Q: The target is a predicted methyltransferase: MAKNFFSKVYDLVARIPRGKVTTYGQIAFMLGEPRSARIVGWAMRKAPSHLPCHRVVKKSGELSPDYVFGSSDIQRALLKSEGIIFKKDGHIDMKKYLWDGR

The starting binder is a nanobody: QLQLVESGGGLVQAGGSMRLSCAASGSISKAVMGWHRQAPGKQRELVAAILDSVTSYDDSVKGRFTISRDNTKNTVYLQMNSLKVEDTAVYYCARLDTGDEVQLYWGQGTQVTVSS

A model of the two together, with the target as the first chain:
């Protein structure tokens, strides 16, 4: 379960386009395991370094812990460089930037 | 192929200062550049990162270390002040490109040894 599931998480994360984001819960849902957002989080902590993990955020549009480089500040800067505009509260407008798998 | 070459490491007395350099074979202007370190028997850990004008530091080095970059020389620096024995490690330069393909590059590492 966990080993095969981690591989599925990584395959899906690799597909997140520049300028878009997704969430732990959305990944879990898309993989048929909607209650497994916490396990997605564990997978992200072990993710291969070449994956665009900075494009995975919390459901609220709040930034998540770094998995490759730095802090939320670096994650924000990366997402801004990809065209994402942050709201005044520091959250991402998920209606605009959420990637739905297509 | 892109290469990262660290220099500036060596032996330094506690309380002293040292500056590390990382020369890239290509442009760094749009990349995340960073320094990681690995002490004997420990996991490699992030020390500092920079993207454009945004910097980030591990709590253990804040106020003592400064990351900076010179895009005209394709070089990133780590100024290390008030060095402690606990800073002893191999320091690695890292580069993350995040365009359509995410690519991560590592340097060979440079040893920093802080003696009491």
């Amino acid at each position: 379960m966990a080993k095969n599931f981690f591989s599925k998480v990584y395959d899906l994360v690799a597909r997140i386009p520049r300028g878009k984001v997704t969430t732990y819960g959305q990944i879990a849902f898309m993989l048929g395991e909607p209650r497994s957002a916490r396990i997605v989080g564990w997978a992200m902590r072990k993710a291969p370094s070449h994956l665009p993990c900075h494009r995975v955020v919390k459901k609220s549009g709040e930034l998540s812990p770094d998995y490759v480089f730095g802090s939320s500040d670096i994650q924000r800067a990366l997402l801004k460089s990809e065209g994402i505009i942050f709201k005044k509260d520091g959250h991402i407008d998920m209606k605009k930037y959420l990637w739905d798998g297509r | 192929q892109l290469q990262l070459v660290e220099s500036g490491g060596g032996l330094v007395q506690a309380g002293g200062s040292m500056r590390l350099s990382c020369a890239a074979s290509g442009s760094i202007s749009k990349a995340v550049m960073g320094w990681h370190r690995q002490a004997p028997g420990k996991q490699r850990e992030l020390v500092a990162a920079i993207l454009d004008s945004v910097t980030s530091y591990d709590d253990s080095v804040k106020g003592r270390f400064t990351i900076s970059r010179d895009n005209t020389k394709n070089t990133v620096y780590l100024q290390m002040n008030s060095l402690k024995v606990e800073d002893t490690a191999v320091y690695y330069c890292a580069r993350l490109d995040t365009g359509d393909e995410v690519q991560l590059y590592w340097g060979q590492g440079t040893q920093v040894t802080v003696s009491s």

A: Every structure and binding outcome here comes from computed models of the complex, not from measurement.

Q: Round 1 is V32F/A49W/D100Y, numbering sequentially along each chain. Binder V32 and A49 rest against target F69 and I74, V32 also meets target L78, and binder D100 grazes target R18. Is this expected to enhance or reduce affinity?

A: It is expected to reduce it sharply. No reliable binding pose emerges, perhaps because two bulky rings crowd the space around target F69. The starting design remains the current lead.

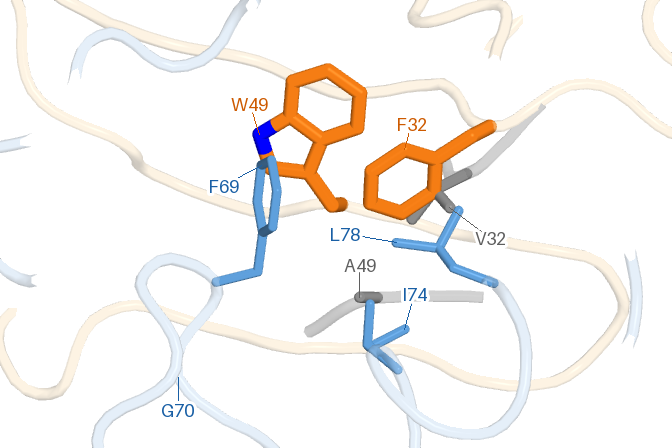
V32F/A49W beside target F69, I74 and L78, with old side chains gray, new ones orange and target residues blue. These views use one predicted model apiece and draw its polar contacts as dashes; a bond that most other predictions lack is treated as absent in the text.

Q: Round 2 is T98S/G99D/V102T, in CDR3. Binder T98 touches target H54 and L78, its backbone and G99's hydrogen-bond to target R55, and binder V102 meets target H50, L51 and P52. Gain or loss?

A: Seemingly a large loss, with no convincing modelled complex. Replacing glycine may restrict the loop, while the other swaps remove nonpolar surface, but their effects can't be separated.

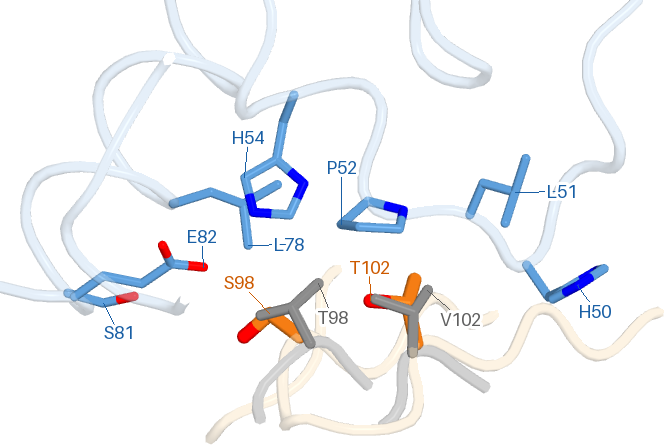
T98S/V102T near target H50, P52, H54 and L78.

Q: Round 3 is A49Y/I50M/V102N. In CDR2, A49 contacts target F69 and I74, and I50 just brushes that isoleucine; binder V102 lies along target H50 to P52. Would one anticipate weaker predicted binding?

A: Yes, much weaker binding is predicted, and the binder's placement is uncertain. This second large ring at binder position 49 hints at limited room, though the polar asparagine could also be responsible.

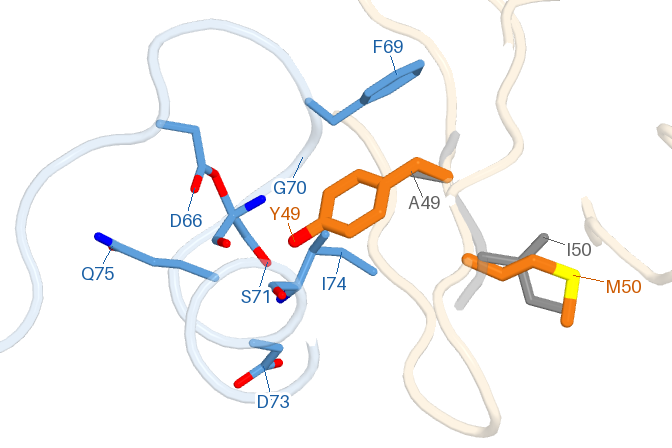
A49Y/I50M overlaid on the lead's pose, near target F69, S71 and I74.

Q: Round 4 is T98V alone. The threonine touches target H54 and L78, with a backbone hydrogen bond to target R55. Does the swap likely improve, impair or maintain binding?

A: It likely maintains predicted binding, so the lead stays. Valine keeps both packing contacts, though the backbone bond disappears. The two side chains have similar shapes, suggesting that fit matters more than the hydroxyl in this design.

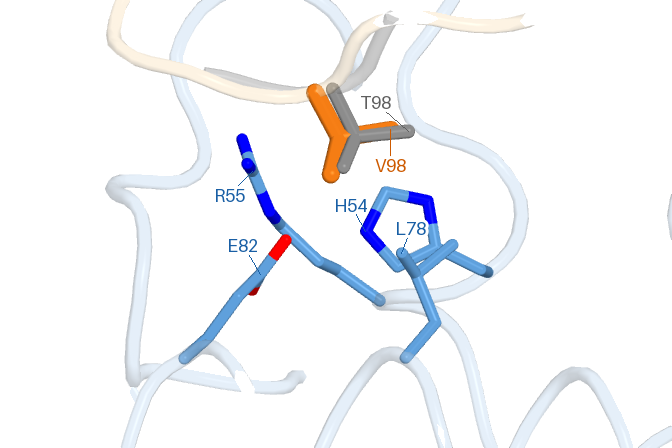
T98V among target H54, R55, L78 and E82.

Q: Round 5 is L96E/V102I/L104Y. In CDR3, L96 touches target F69, V102 touches target H50 to P52, and L104 touches target S49 and F69. Would the binder hold on more firmly?

A: No, far less firmly, by prediction, and without a dependable pose. Burying a charged glutamate against target F69 is one plausible cost, although the other swaps may contribute.

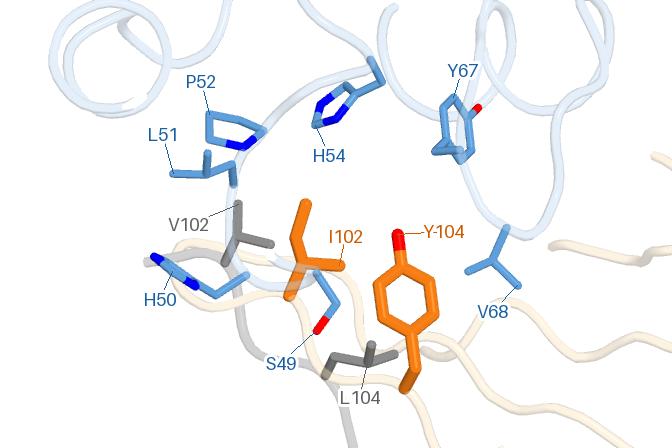
V102I/L104Y beside target S49, H50, L51 and P52.

Q: Round 6 is V32F/A94W/D100Y. V32 in CDR1 meets target F69, I74 and L78; in CDR3, A94 meets target F69 and D100 skims target R18. Does this reduce predicted affinity?

A: Yes, the model has it falling. No trustworthy arrangement shows why, but two large aromatics may overfill the space that small residues leave for target F69.

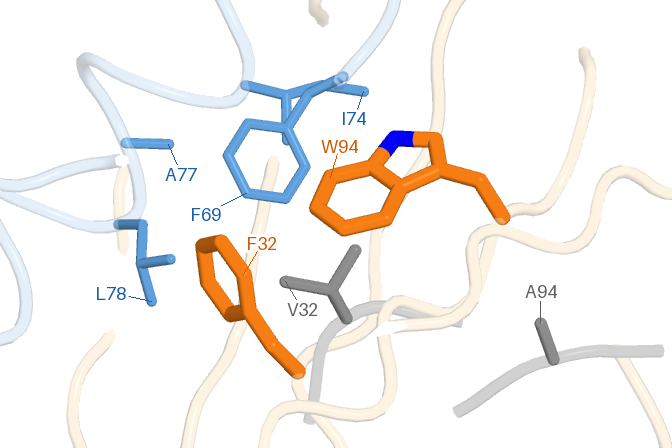
V32F/A94W near target F69, I74, A77 and L78.

Q: Round 7 is L51F/L96F/D100Y. Binder L51, in CDR2, leans on target helix residues A77 and L78. Binder L96 contacts target F69, and D100 hardly reaches target R18. Is this expected to enhance or reduce affinity?

A: It is expected to enhance it, and all three swaps enter the current lead. Binder F51 covers target I74, A77, L78 and S81, while binder F96 reaches target H50, H54, F69 and L78. Binder Y100 makes no lasting contact. The phenylalanines' broader nonpolar faces probably explain the gain, but no single swap can claim it.

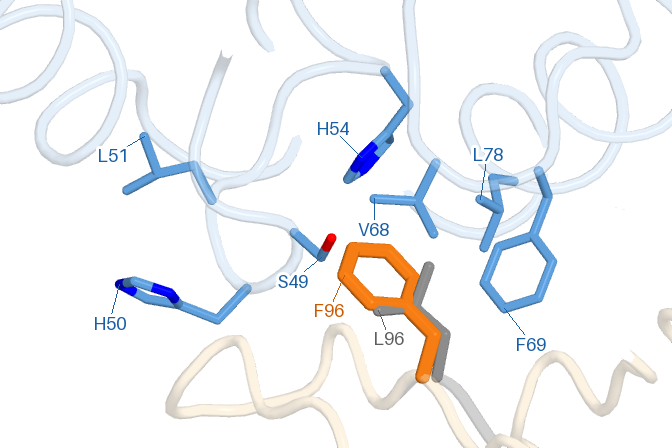
L96F among target H50, H54, F69 and L78.

Q: Round 8 is F51W, changing the binder ring that lies on target I74, A77, L78 and S81. Is that a gain or a loss?

A: Seemingly a heavy loss, as the prediction no longer settles on a pose. The helix surface appears to accommodate leucine or phenylalanine, while tryptophan's double ring may be too wide.

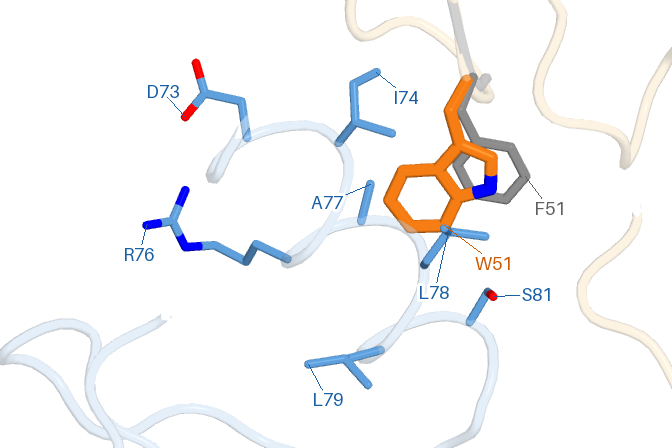
F51W overlaid on the lead's pose, near target I74, A77, L78 and S81.

Q: Round 9 is I50Y, at a CDR2 residue in only glancing contact with target I74. Is the variant expected to bind less well than the current lead?

A: No, comparable binding is expected, and the swap isn't kept. Tyrosine makes the same marginal contact, so this side chain probably contributes little to the interface.

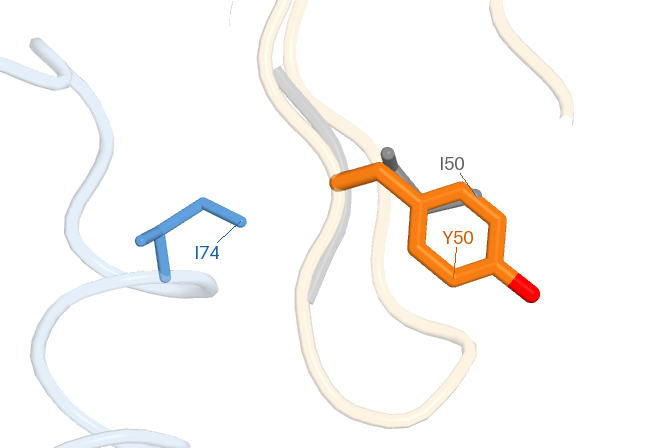
I50Y with target I74.

Q: Round 10 is S56M. This CDR2 serine hydrogen-bonds to target S71. What is the estimate: improved, impaired or maintained binding?

A: Likely severely impaired, with no credible modelled pose. Methionine lacks the hydroxyl and is much longer, which may suit it poorly to a close, polar approach to this target loop.

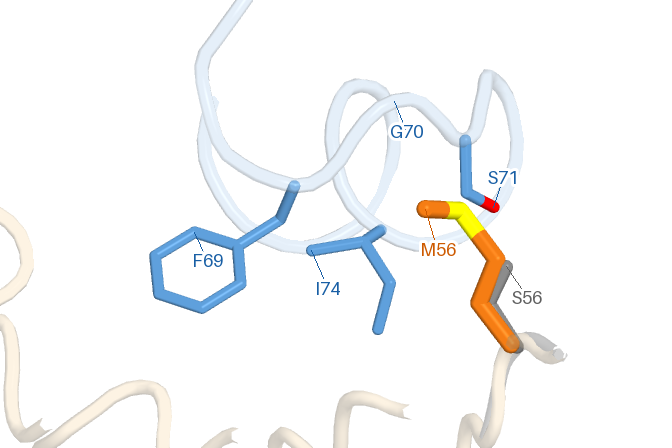
S56M overlaid on the lead's pose, beside target F69, G70 and S71.

Q: Round 11 is S56T/V102H/L104S. Binder S56 bonds to target S71, V102 rests on target P52, and L104 on target S49 and H50. Would this give a firmer hold?

A: No, a far looser one is predicted, and the geometry is unresolved. Threonine retains a hydroxyl, so the trouble may be its extra branch, the loss of two nonpolar CDR3 side chains, or both.

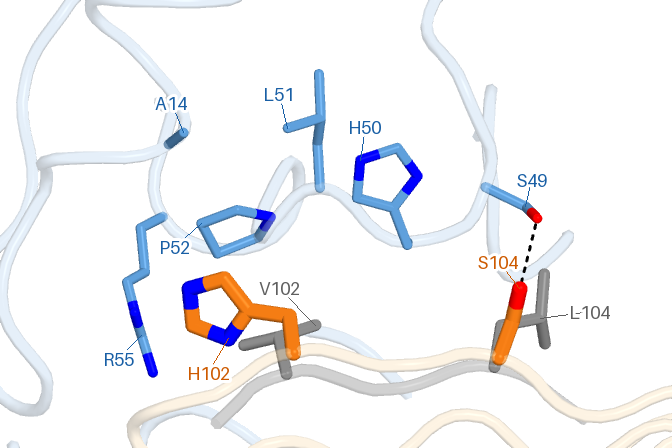
V102H/L104S near target S49, H50 and P52.

Q: Round 12 is S56G/F96E/L104D. It replaces the serine bonded to target S71, the ring against target H50, H54, F69 and L78, and the leucine on target S49 and H50. Does it reduce affinity?

A: Yes, it reduces predicted affinity. The binder also docks differently: its E96 packs against and hydrogen-bonds to target W42, forms a salt bridge with target R45, and has a backbone hydrogen bond to target R38. Binder G56 only skims the target, and D104 has no steady partner. The new charges may be incompatible with the original, largely nonpolar contacts.

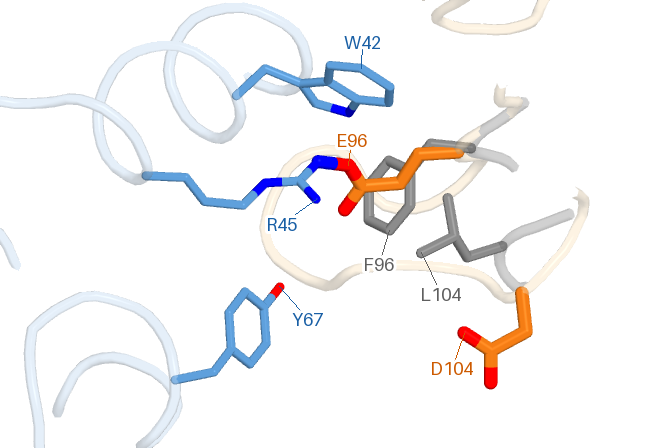
F96E/L104D with the binders superimposed, near target W42, R45 and Y67.

Q: Round 13 is G34L/F51L/T98L. G34 in CDR1 scarcely reaches target F69, and binder F51 covers target I74, A77, L78 and S81. Binder T98 now touches target H54, with a backbone hydrogen bond to target R18. Is this expected to enhance or reduce affinity?

A: It is expected to reduce it. Binder L34 gains packing against target F69, but binder L51 and L98 each touch only target L78. Lost helix coverage and the missing bond may outweigh the added contact.

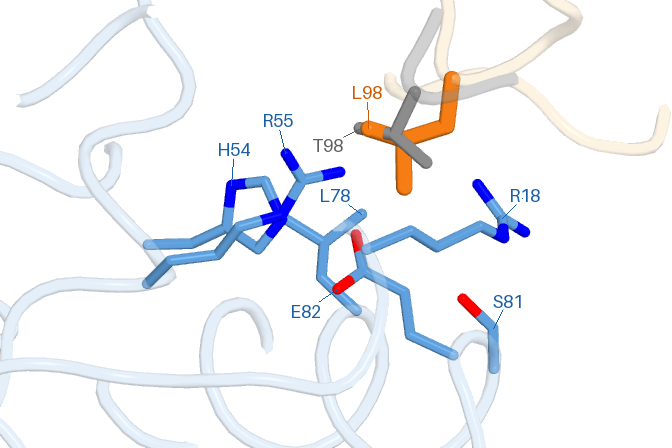
T98L near target R18, H54 and L78.

Q: Round 14 is V54A/V102I/L104V. V54 in CDR2 sits against target D73 and I74, binder V102 against target P52, and L104 against target S49 and H50. Gain or loss?

A: Seemingly a major loss, with no well-defined modelled complex. All three stay nonpolar, suggesting that size and shape matter at one or more of these positions.

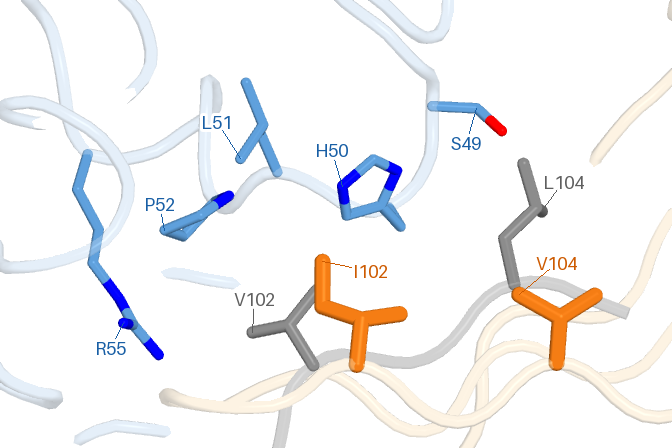
V102I/L104V beside target S49, H50 and P52.

Q: Round 15 is A49Y/F96L/L104F. Binder A49 meets target F69 and I74, F96 spans target H50, H54, F69 and L78, and L104 meets target S49 and H50. Is weaker binding expected?

A: Yes, far weaker binding is expected, and no pose is convincing. Leucine at binder position 96 supports a pose in the starting design, so crowding by either new ring is a reasonable suspicion.

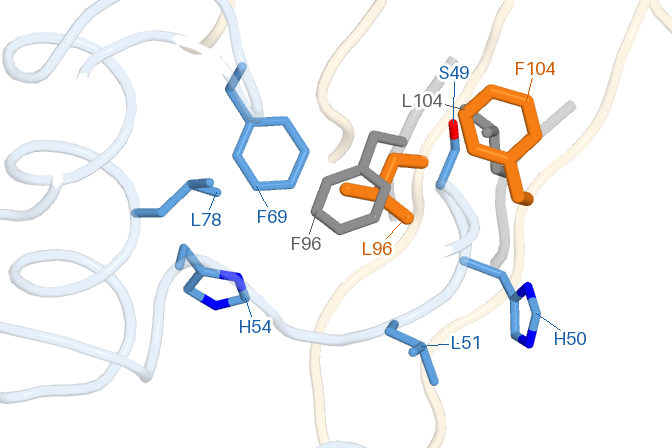
F96L/L104F among target S49, H50, H54 and F69.

Q: Round 16 is G34L alone, at the binder glycine that just grazes target F69. Does it likely improve, impair or maintain binding?

A: It likely improves predicted binding greatly, and it joins the current lead. Binder L34 presses against target F69, probably filling a gap that glycine leaves. Binder S56 gains a hydrogen bond to that phenylalanine's backbone, while binder A49 loses contact with it. The loss in round 13 therefore seems to stem from F51L, T98L or their combination with this swap.

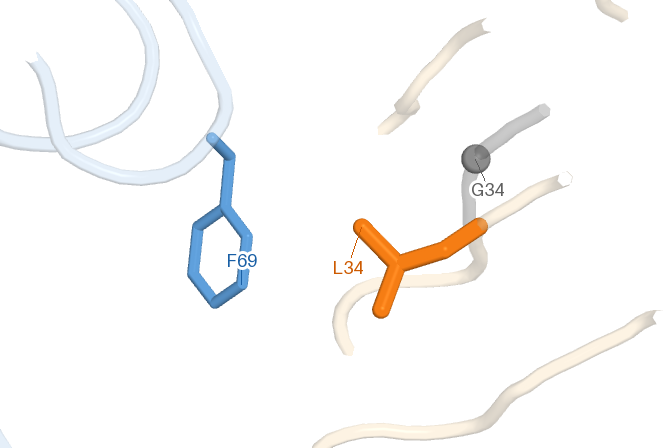
G34L beside target F69.

Q: Round 17 is S56E/V102I/L104E. Binder S56 bonds to the backbone of target F69, V102 touches target P52, and L104 touches target S49 and H50. Would the binder hold more firmly?

A: No, much less firmly in the prediction, with no reliable placement. Charged glutamate can't donate a hydrogen bond as serine can, and it is costly to bury in place of leucine; either could matter.

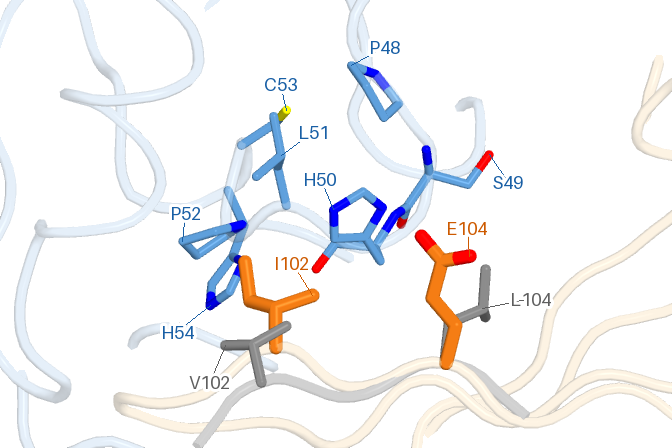
V102I/L104E overlaid on the lead's pose, near target S49, H50 and P52.

Q: Round 18 is V54H, at the binder valine against target D73 and I74. Does it reduce affinity?

A: Yes, computed affinity drops steeply, and the pose becomes uncertain. Histidine can pair with aspartate, but this spot apparently prefers a compact nonpolar side chain.

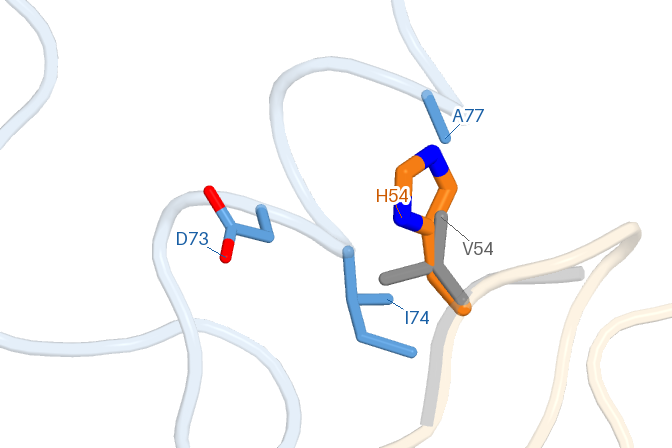
V54H overlaid on the lead's pose, beside target D73, I74 and A77.

Q: Round 19 is F96I. In the current lead, this binder ring contacts target H50, L51, H54 and F69. Is the swap expected to enhance or reduce affinity?

A: It is expected to reduce it greatly. Isoleucine retains only target F69. Binder G99 gains a backbone hydrogen bond to target R55, and V102 gains contact with target H50, without making up the difference. The flat ring probably bridges the target's loops in a way a smaller, branched side chain can't.

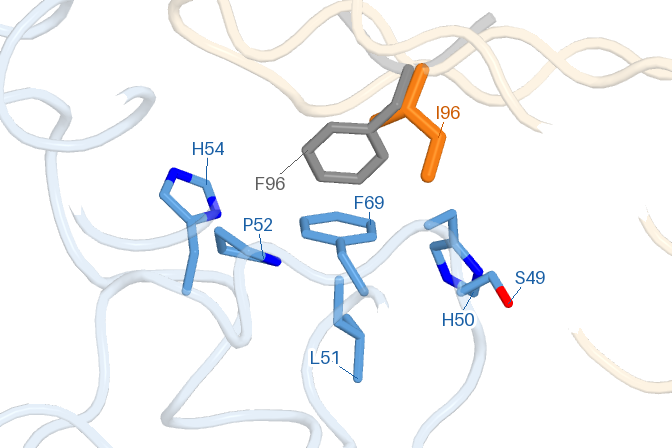
F96I among target H50, L51, H54 and F69.

Q: Which design comes out best overall?

A: The round 16 lead, carrying G34L/L51F/L96F/D100Y. It is predicted to bind far better than the start, with moderate confidence in its modelled interface.

Its sequence is: QLQLVESGGGLVQAGGSMRLSCAASGSISKAVMLWHRQAPGKQRELVAAIFDSVTSYDDSVKGRFTISRDNTKNTVYLQMNSLKVEDTAVYYCARFDTGYEVQLYWGQGTQVTVSS

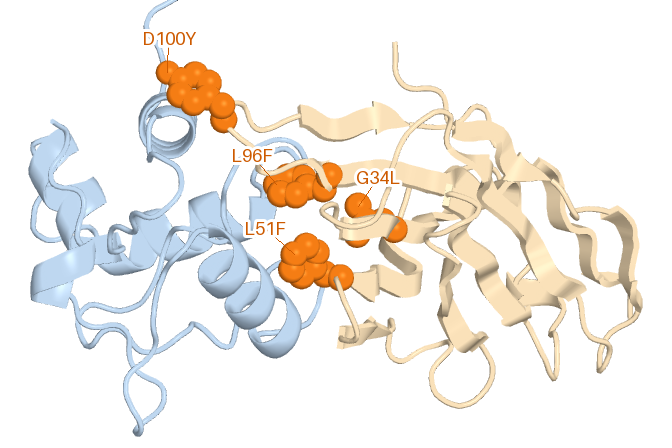
The whole final complex, with the target pale blue, the binder pale orange and the side chains of G34L/L51F/L96F/D100Y as orange spheres.

Q: What does this target want from a binder?

A: The predictions favor closely fitted nonpolar packing around target F69, supplied by binder V32, L34, framework L46 and F96. Single swaps most clearly support leucine at 34 and phenylalanine at 96. Along the target helix from D73 to S81, they favor binder phenylalanine over tryptophan at 51 and valine over histidine at 54.

Binder position 56 appears to suit a small, hydrogen-bonding serine. Binder T98 bonds to target R18 and touches target H54, although valine does about as well in the starting design. Binder V102 and L104 cover target S49, H50 and P52; every variant changing them fares worse, but none tests either alone.

The predictions discourage aromatics at binder positions 32, 49 and 94, and acidic residues at 56, 96 and 104, also on the evidence of combined swaps. They favor added bulk where it seems to fill a gap or extend a contact without crowding its neighbors.